A nanobody against the Sphingomonas Rap1a immunity protein

The target is a Rap1a immunity protein domain-containing protein from an unclassified Sphingomonas, and the sequence may cover just one domain.

Target sequence: MSVGTFLTRADALKAQGIGAMLSPEFAALRDEAKAATRQLRAEDEARRAAGKRPIACVPEGSSVGIMKMLDGLNALSPAEKKQPLKDGYARVLAKRYPCG

Starting nanobody, numbered sequentially along the chain: EVQLVESGGGLVQAGGSLRLSCAASGFDVGDAFVYWYRQAPGKEREWVAAILIFGGIDYADSVKGRFTISRDNSKNTVYLQMNSLKPEDTAVYYCNVVYIDFDGETERYWGQGTQVTVSS

Backbone model:
Amino acid sequence: MSVGTFLTRADALKAQGIGAMLSPEFAALRDEAKAATRQLRAEDEARRAAGKRPIACVPEGSSVGIMKMLDGLNALSPAEKKQPLKDGYARVLAKRYPCG
Amino acid sequence: EVQLVESGGGLVQAGGSLRLSCAASGFDVGDAFVYWYRQAPGKEREWVAAILIFGGIDYADSVKGRFTISRDNSKNTVYLQMNSLKPEDTAVYYCNVVYIDFDGETERYWGQGTQVTVSS
Repeated sequence: MSVGTFLTRADALKAQGIGAMLSPEFAALRDEAKAATRQLRAEDEARRAAGKRPIACVPEGSSVGIMKMLDGLNALSPAEKKQPLKDGYARVLAKRYPCG
Repeated sequence: EVQLVESGGGLVQAGGSLRLSCAASGFDVGDAFVYWYRQAPGKEREWVAAILIFGGIDYADSVKGRFTISRDNSKNTVYLQMNSLKPEDTAVYYCNVVYIDFDGETERYWGQGTQVTVSS
């Protein structure tokens, strides 16, 4: 799923009101976010094993909610929004938690 | 560590007003669905009001027009303004939060409750 598609579907979910959490669409978007973060964690582990800089340096105990992530994804360029959701997540986390 | 602390309950005469607070720590209330529930003695817990992560607001029919839910993200607090209180509004009021992390994981938290007593 691209960043742009994820954002469009998240926006459509906003209109559903109080029952949105119970919808199949919420579950589908949650699963896409989980898949993206699993892939990103795997890439970070591979980078560390190769002696490379991690994608991002998120402090332990940090709490980053979905709305902060959505805001970051919405701020990406049109070209970046065509990329896989994992790459958008990587961009947002690297900007928010740089390793340096 | 996540904590929810309700406050603002008390004894009030019918027709009076109270403002309940649900102060959160350990997460941002802007990343959560926030609900108010109430439970009267011997009754099941019932939903009262909701404020959604996108700002949508809804109320139970029994409180519509009398209660107002709001959120102050700068204070990480959700409020329930209760006006024109009736004896049937007497209950323990609970804040319930469903927090959504950036990886899509959800976590539910309950406050300890605050007693509201409306005398006739």

The site is largely helical. It includes a hydrophobic patch around target Ile18, Met21 and Phe26, a helix face carrying Arg30, Lys34, Thr37 and Arg41, and a loop, Ser62 to Gly65, that leads into helical Ile66, Met67 and Lys68. All structures and binding effects here are modelled by computer, not measured. Each round mutates the baseline, the best binder so far.

Round 1. Were the binder to take on D31N, the predicted result would be weaker binding. In CDR1, Asp31 forms a salt bridge with target Lys68. Asn gives that up for packing on Met67 and an added hydrogen bond to the Ile66 backbone, apparently a poor trade. Asp31 stays.

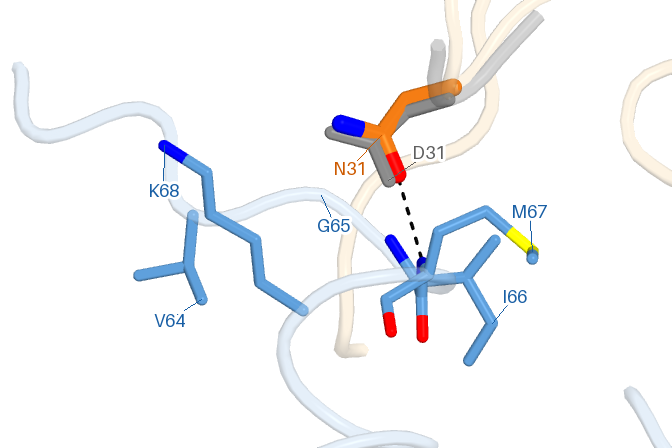
D31N beside target Gly65 to Lys68, with the old side chain gray, the new one orange and target residues blue. In every panel, a dashed line is a polar contact in that particular model; the text follows the consensus of the predictions, so the two can differ.

Round 2. In the event of Y35H + F102L, predicted affinity falls sharply. Binder Tyr35 rests on target Ile18, while Phe102 in CDR3 lies against target Thr37, Val64, Met69 and Tyr89. Both replacements offer less hydrophobic surface, but the variant cannot be placed reliably and neither mutation can be singled out. Both are dropped.

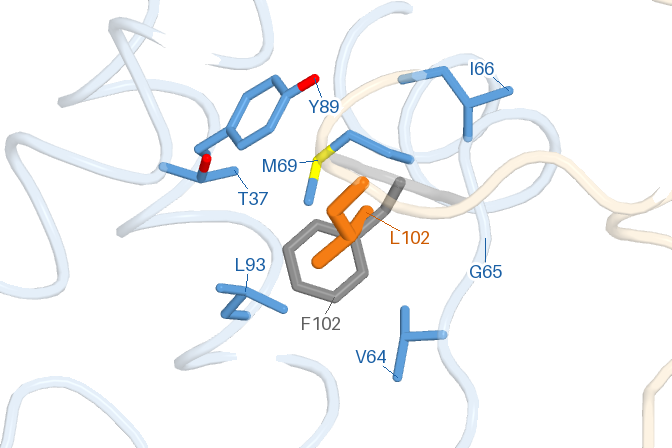
F102L among target Thr37, Val64, Met69, Tyr89 and Leu93.

Round 3. If D28E + F102D is applied, binding is expected to go down steeply. The first mutation lengthens the CDR1 acid that pairs with target Lys68, and the second puts a charge into a mostly nonpolar pocket. Burying that charge is the likelier problem, though no dependable pose exists to check. Neither is kept.

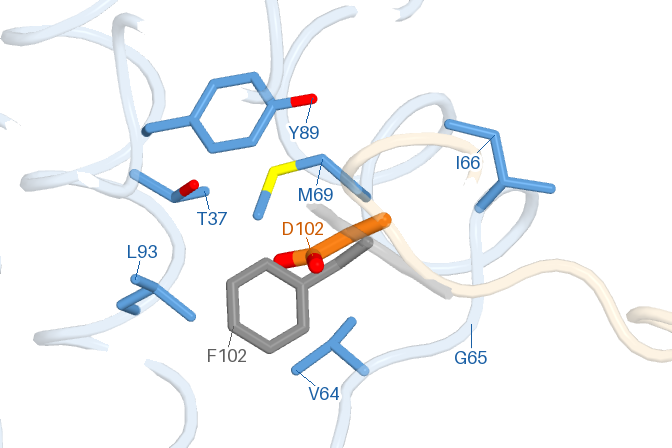
F102D among target Thr37, Val64, Met69, Tyr89 and Leu93.

Round 4. With D31S, the predicted result is improved binding. Ser31 packs on target Gly65 and Met67 and hydrogen-bonds to the backbone of Ile66 and Met67, while both salt bridges to Lys68 disappear. Asn31 makes the same contacts, so these alone do not explain the gain. The smaller serine may simply fit better, and it enters the baseline.

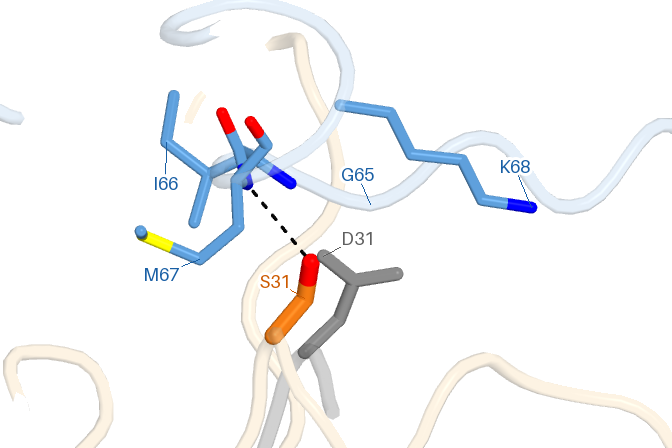
D31S beside target Gly65, Ile66, Met67 and Lys68.

Round 5. Given G56A + F102Y, computed affinity increases. Ala56 gives CDR2 a methyl group against target Gly17 and Ile18, where glycine has no stable contact. Tyr102 loses packing on target Thr37 but holds the rest of the pocket and the hydrogen bonds to Val64 and Tyr89. The added packing may help, and both carry forward.

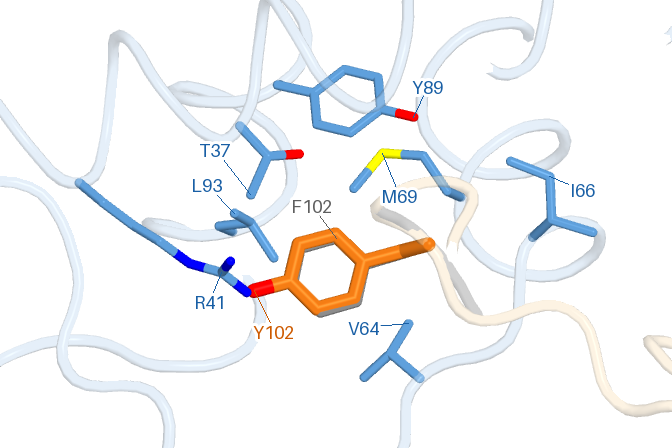
F102Y with target Thr37, Arg41, Val64, Met69, Tyr89 and Leu93.

Round 6. If L52D + I100F is applied, modelled binding goes up. In CDR3, Phe100 keeps isoleucine's contacts with target Phe26 and Ile66 and also reaches Arg30, whose long side chain can lie along a ring. Asp52 in CDR2 touches target Ile18 and Met21 as leucine does, with no evident advantage. The pair is adopted.

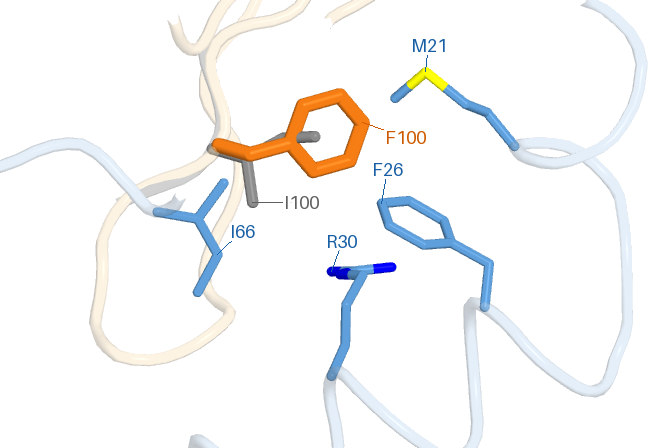
I100F with target Met21, Phe26, Arg30 and Ile66.

Round 7. Were the binder to take on S31D + D101A + Y102F, a loss of binding would be expected. Asp31 recovers its salt bridge to target Lys68 but gives up the Ile66 hydrogen bond and Met67 packing, consistent with round 4. Phe102 regains target Thr37, and CDR3 position 101 only grazes the target either way. The baseline stands.

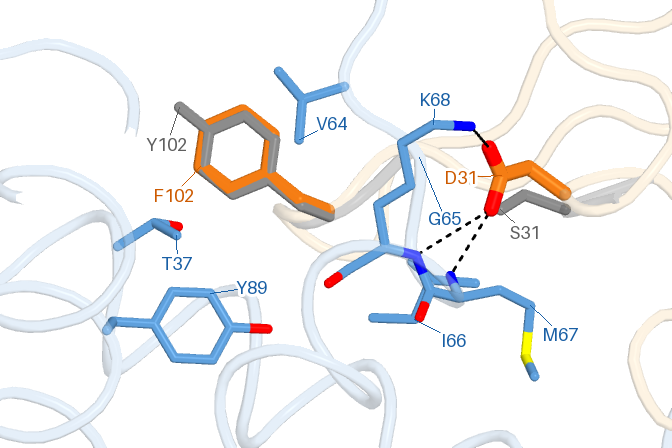
Y102F and S31D with target Thr37, Val64 to Lys68, and Tyr89.

Round 8. In the event of F33E + Y99R, predicted affinity drops heavily, and no trustworthy pose emerges. In CDR1, Phe33 covers target Ile18 and Met21, while Tyr99 in CDR3 hydrogen-bonds to target Ser63 and Gly65. Charged replacements probably suit these uncharged surfaces badly. Both are discarded.

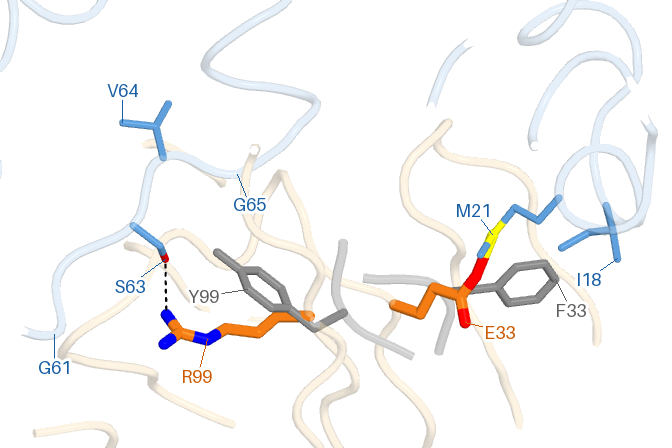
Y99R and F33E with target Ile18, Met21 and Ser63 to Gly65.

Round 9. If I53F + F54W + D101F is applied, binding is predicted to rise. In CDR2, Phe53 trades target Met21 for Ile66 while keeping Phe26 and Met67, and Trp54 lays a larger ring on the same Leu13, Lys14 and Met67. Phe101 now packs on target Ser63. Fuller coverage plausibly explains the joint gain, and all three join the baseline.

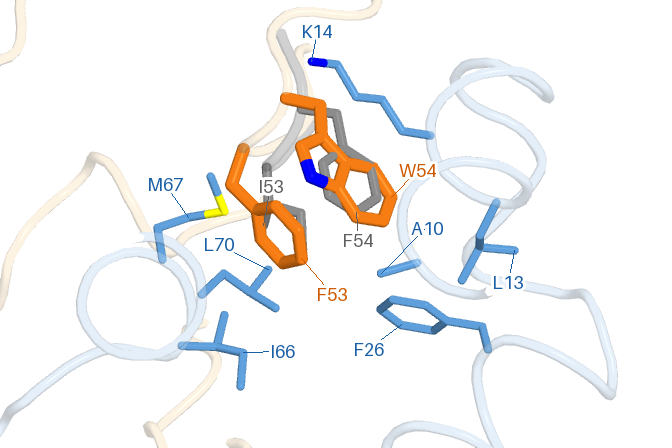
F54W and I53F with target Leu13, Lys14, Phe26, Ile66 and Met67.

Round 10. With S31G + I51K, the computed result is weaker binding. Gly31 loses serine's hydrogen bonds and merely brushes target Met67. CDR2 position 51 hardly meets the target in either form, although lysine could disturb the nanobody itself. Binder Phe33 and Phe53 also leave target Phe26. Neither mutation stays.

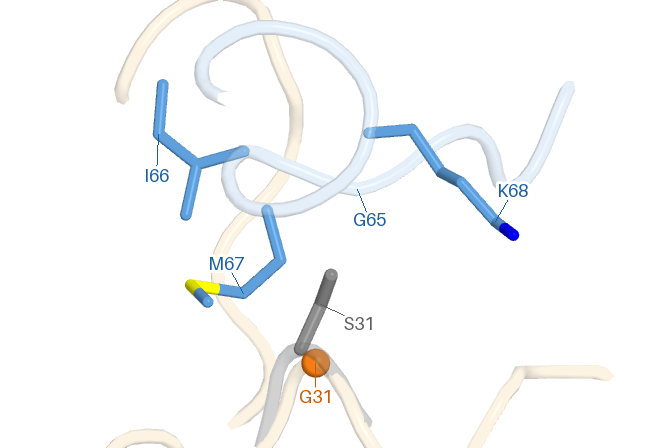
S31G beside target Gly65, Ile66, Met67 and Lys68.

Round 11. Given S31Q + F33M + F100T, affinity is expected to decrease. The longer Gln31 bonds to the backbone of target Gly65 instead of Ile66 and Met67. Met33 exchanges target Phe26 for Ile18, and the smaller Thr100 no longer reaches Met21. Any of these could contribute, and the baseline holds.

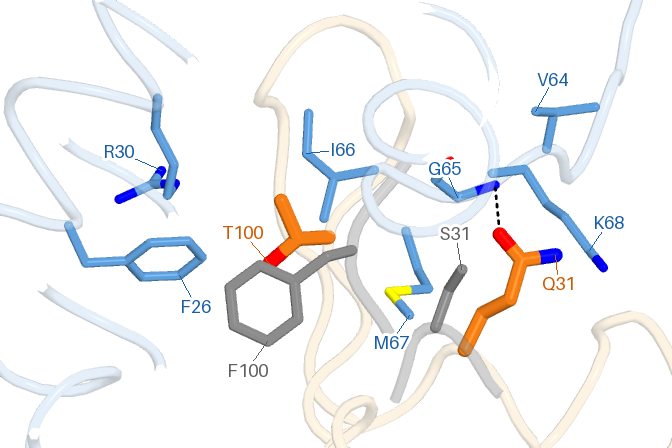
S31Q and F100T with target Phe26, Arg30 and Val64 to Lys68.

Round 12. If F100W + F101L is applied, modelled binding goes down. Both new residues keep their predecessors' partners, but binder Phe33, Ala56 and Glu105 lose packing on target Phe26, Ile18 and Lys34, respectively. The bulkier tryptophan may nudge the binder aside, though that is only an inference. Both phenylalanines remain.

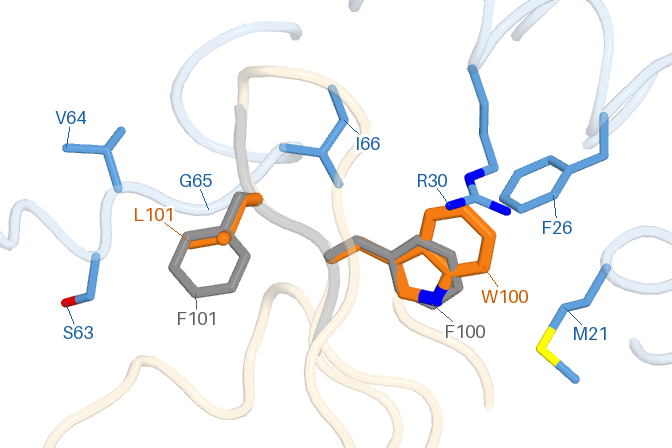
F100W and F101L with target Met21, Phe26, Arg30 and Ser63 to Ile66.

Round 13. Were the binder to take on Y99N + Y102R, predicted binding would weaken. Asn99 loses tyrosine's hold on target Ser63 and Gly65. Arg102 keeps the backbone hydrogen bonds but loses packing on target Tyr89 and the hydrogen bond that Tyr102 now makes to Arg41. Its charge probably suits the pocket poorly too. The tyrosines stay.

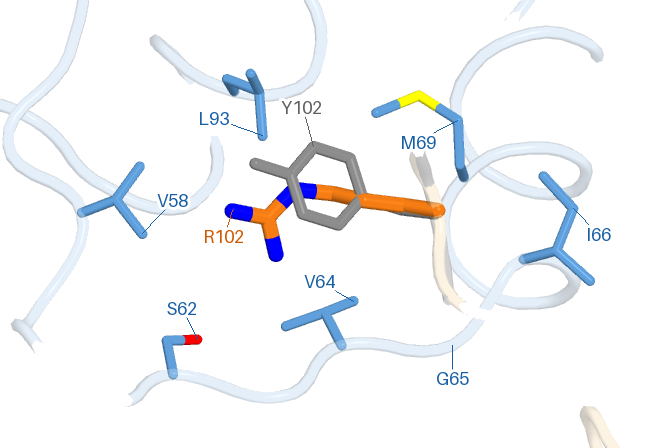
Y102R with target Val64, Ile66, Met69 and Leu93.

Round 14. In the event of W54A + G104I, computed affinity falls a long way, leaving no credible pose. Ala54 removes the ring covering target Leu13, Lys14 and Met67. Ile104 adds a branched side chain where the CDR3 backbone hydrogen-bonds to target Arg30. Lost packing or crowding could be responsible, and neither mutation is retained.

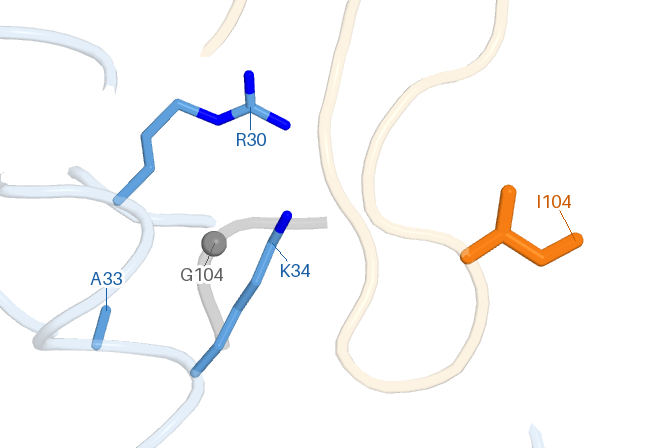
G104I laid onto the baseline's pose, beside target Arg30, Ala33 and Lys34.

Round 15. If G26Y + Y102M + G104L is applied, binding is expected to stay about flat. Binder Tyr26 in CDR1 finds no lasting partner. Met102 fills the pocket without bonding to target Arg41, and Leu104 swaps a hydrogen bond for packing on target Phe26, Leu29, Arg30 and Ile66. Position 104 can therefore hold some bulk, but gains and losses may cancel. The baseline is unchanged.

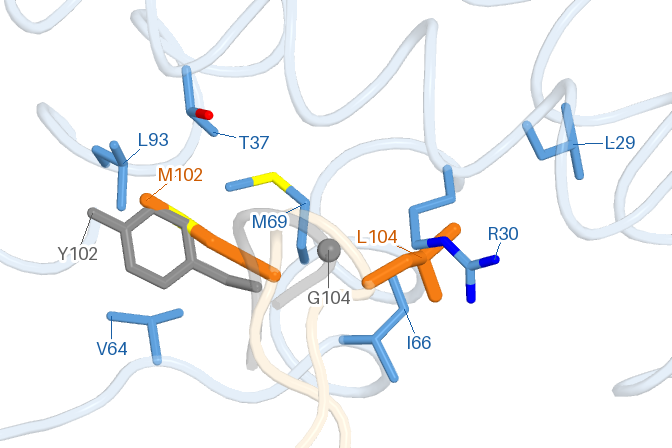
Y102M and G104L with target Leu29, Arg30, Thr37, Val64, Met69 and Leu93.

Round 16. With E105G, the prediction is essentially no change in binding. Glu105 in CDR3 leans on target Lys34, which glycine only skims. That contact seems to contribute little, and the baseline keeps Glu105.

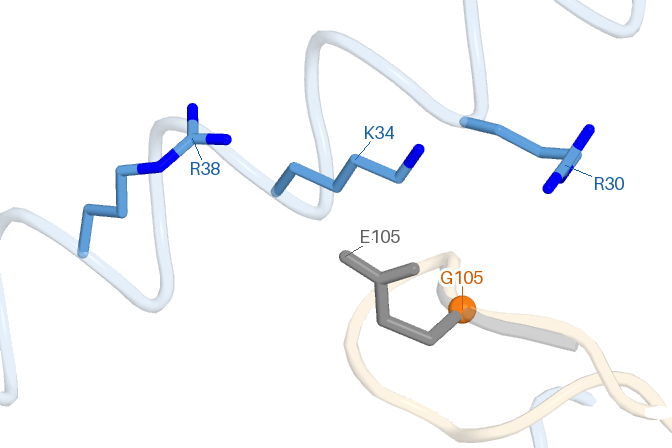
E105G near target Arg30, Lys34 and Arg38.

Round 17. Given D103E, modelled affinity roughly stays put. The longer CDR3 acid preserves the salt bridge to target Arg41, packing on Thr37 and the backbone hydrogen bond with Lys34. Either length appears to serve, and Asp103 remains.

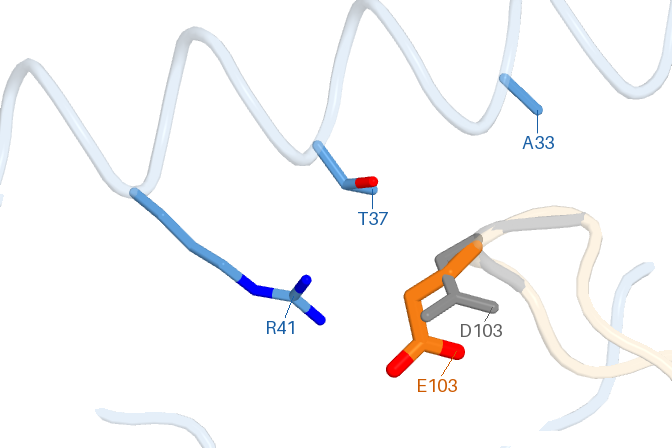
D103E with target Ala33, Thr37 and Arg41.

Round 18. If A56G + D103P is applied, predicted binding goes down. Gly56 gives up the packing on target Gly17 and Ile18. Proline has neither a charge nor a backbone NH, and Pro103 loses both the salt bridge to target Arg41 and the hydrogen bond with Lys34. Either mutation could account for the decline, and both are dropped.

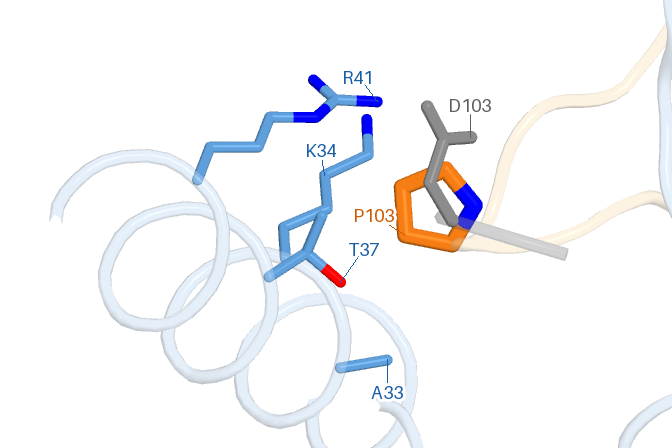
D103P with target Ala33, Lys34, Thr37 and Arg41.

Round 19. Were the binder to take on G30Y + D58W, little change in binding would be expected. Tyr30 in CDR1 adds packing on target Met67, Lys68 and Asp71, with a hydrogen bond to Asp71. Trp58 touches target Ile18 as aspartate does, while binder Ala56 loses that contact. The extra contacts bring no net gain, so the baseline stands.

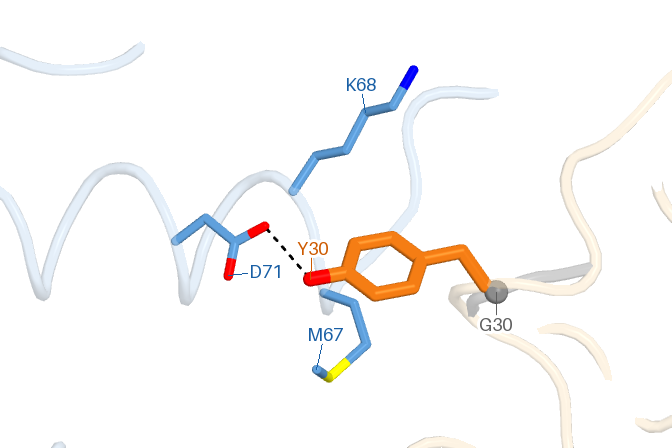
G30Y with target Met67, Lys68 and Asp71.

The best design is the round 9 baseline, carrying D31S + L52D + I53F + F54W + G56A + I100F + D101F + F102Y. It is predicted to bind far better than the start, with a confidently modelled interface.

Final sequence: EVQLVESGGGLVQAGGSLRLSCAASGFDVGSAFVYWYRQAPGKEREWVAAIDFWGAIDYADSVKGRFTISRDNSKNTVYLQMNSLKPEDTAVYYCNVVYFFYDGETERYWGQGTQVTVSS

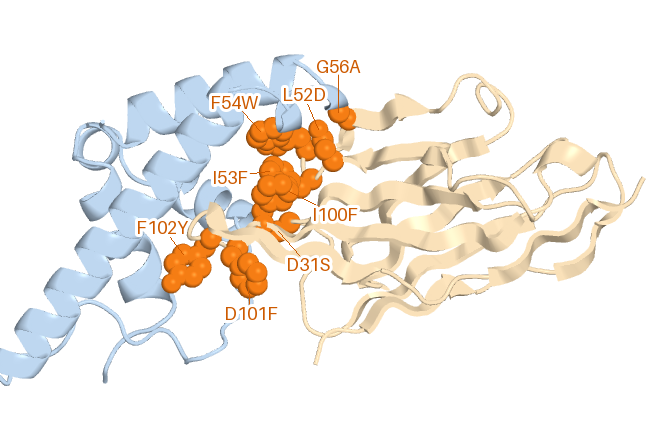
The final complex, with the target pale blue, the binder pale orange and side chains that differ from the start as orange spheres.

The predictions favor a CDR3 that pairs its backbone with target Val64 and Ile66, flanked by broad hydrophobic packing. That means Tyr99 along the target's Ser63 to Gly65 loop, Phe100 on Met21, Phe26 and Arg30, and a large uncharged residue at binder 102 against Val64, Met69, Tyr89 and Leu93. Tyrosine is the choice there, though methionine is tolerated in one combination. Either acid at binder 103 suits target Arg41.

In the other loops, they favor serine at binder 31, the only gain traced to a single mutation, with aromatic rings at 33, 53 and 54 and alanine at 56 covering the target's hydrophobic patch and Met67. Salt bridges to target Lys68 and the side chain of binder Glu105 appear dispensable. On the evidence of combined mutations, the things to avoid are charges at binder 33, 99 or 102, smaller side chains at 35, 54 or 99, tryptophan at 100 and proline at 103.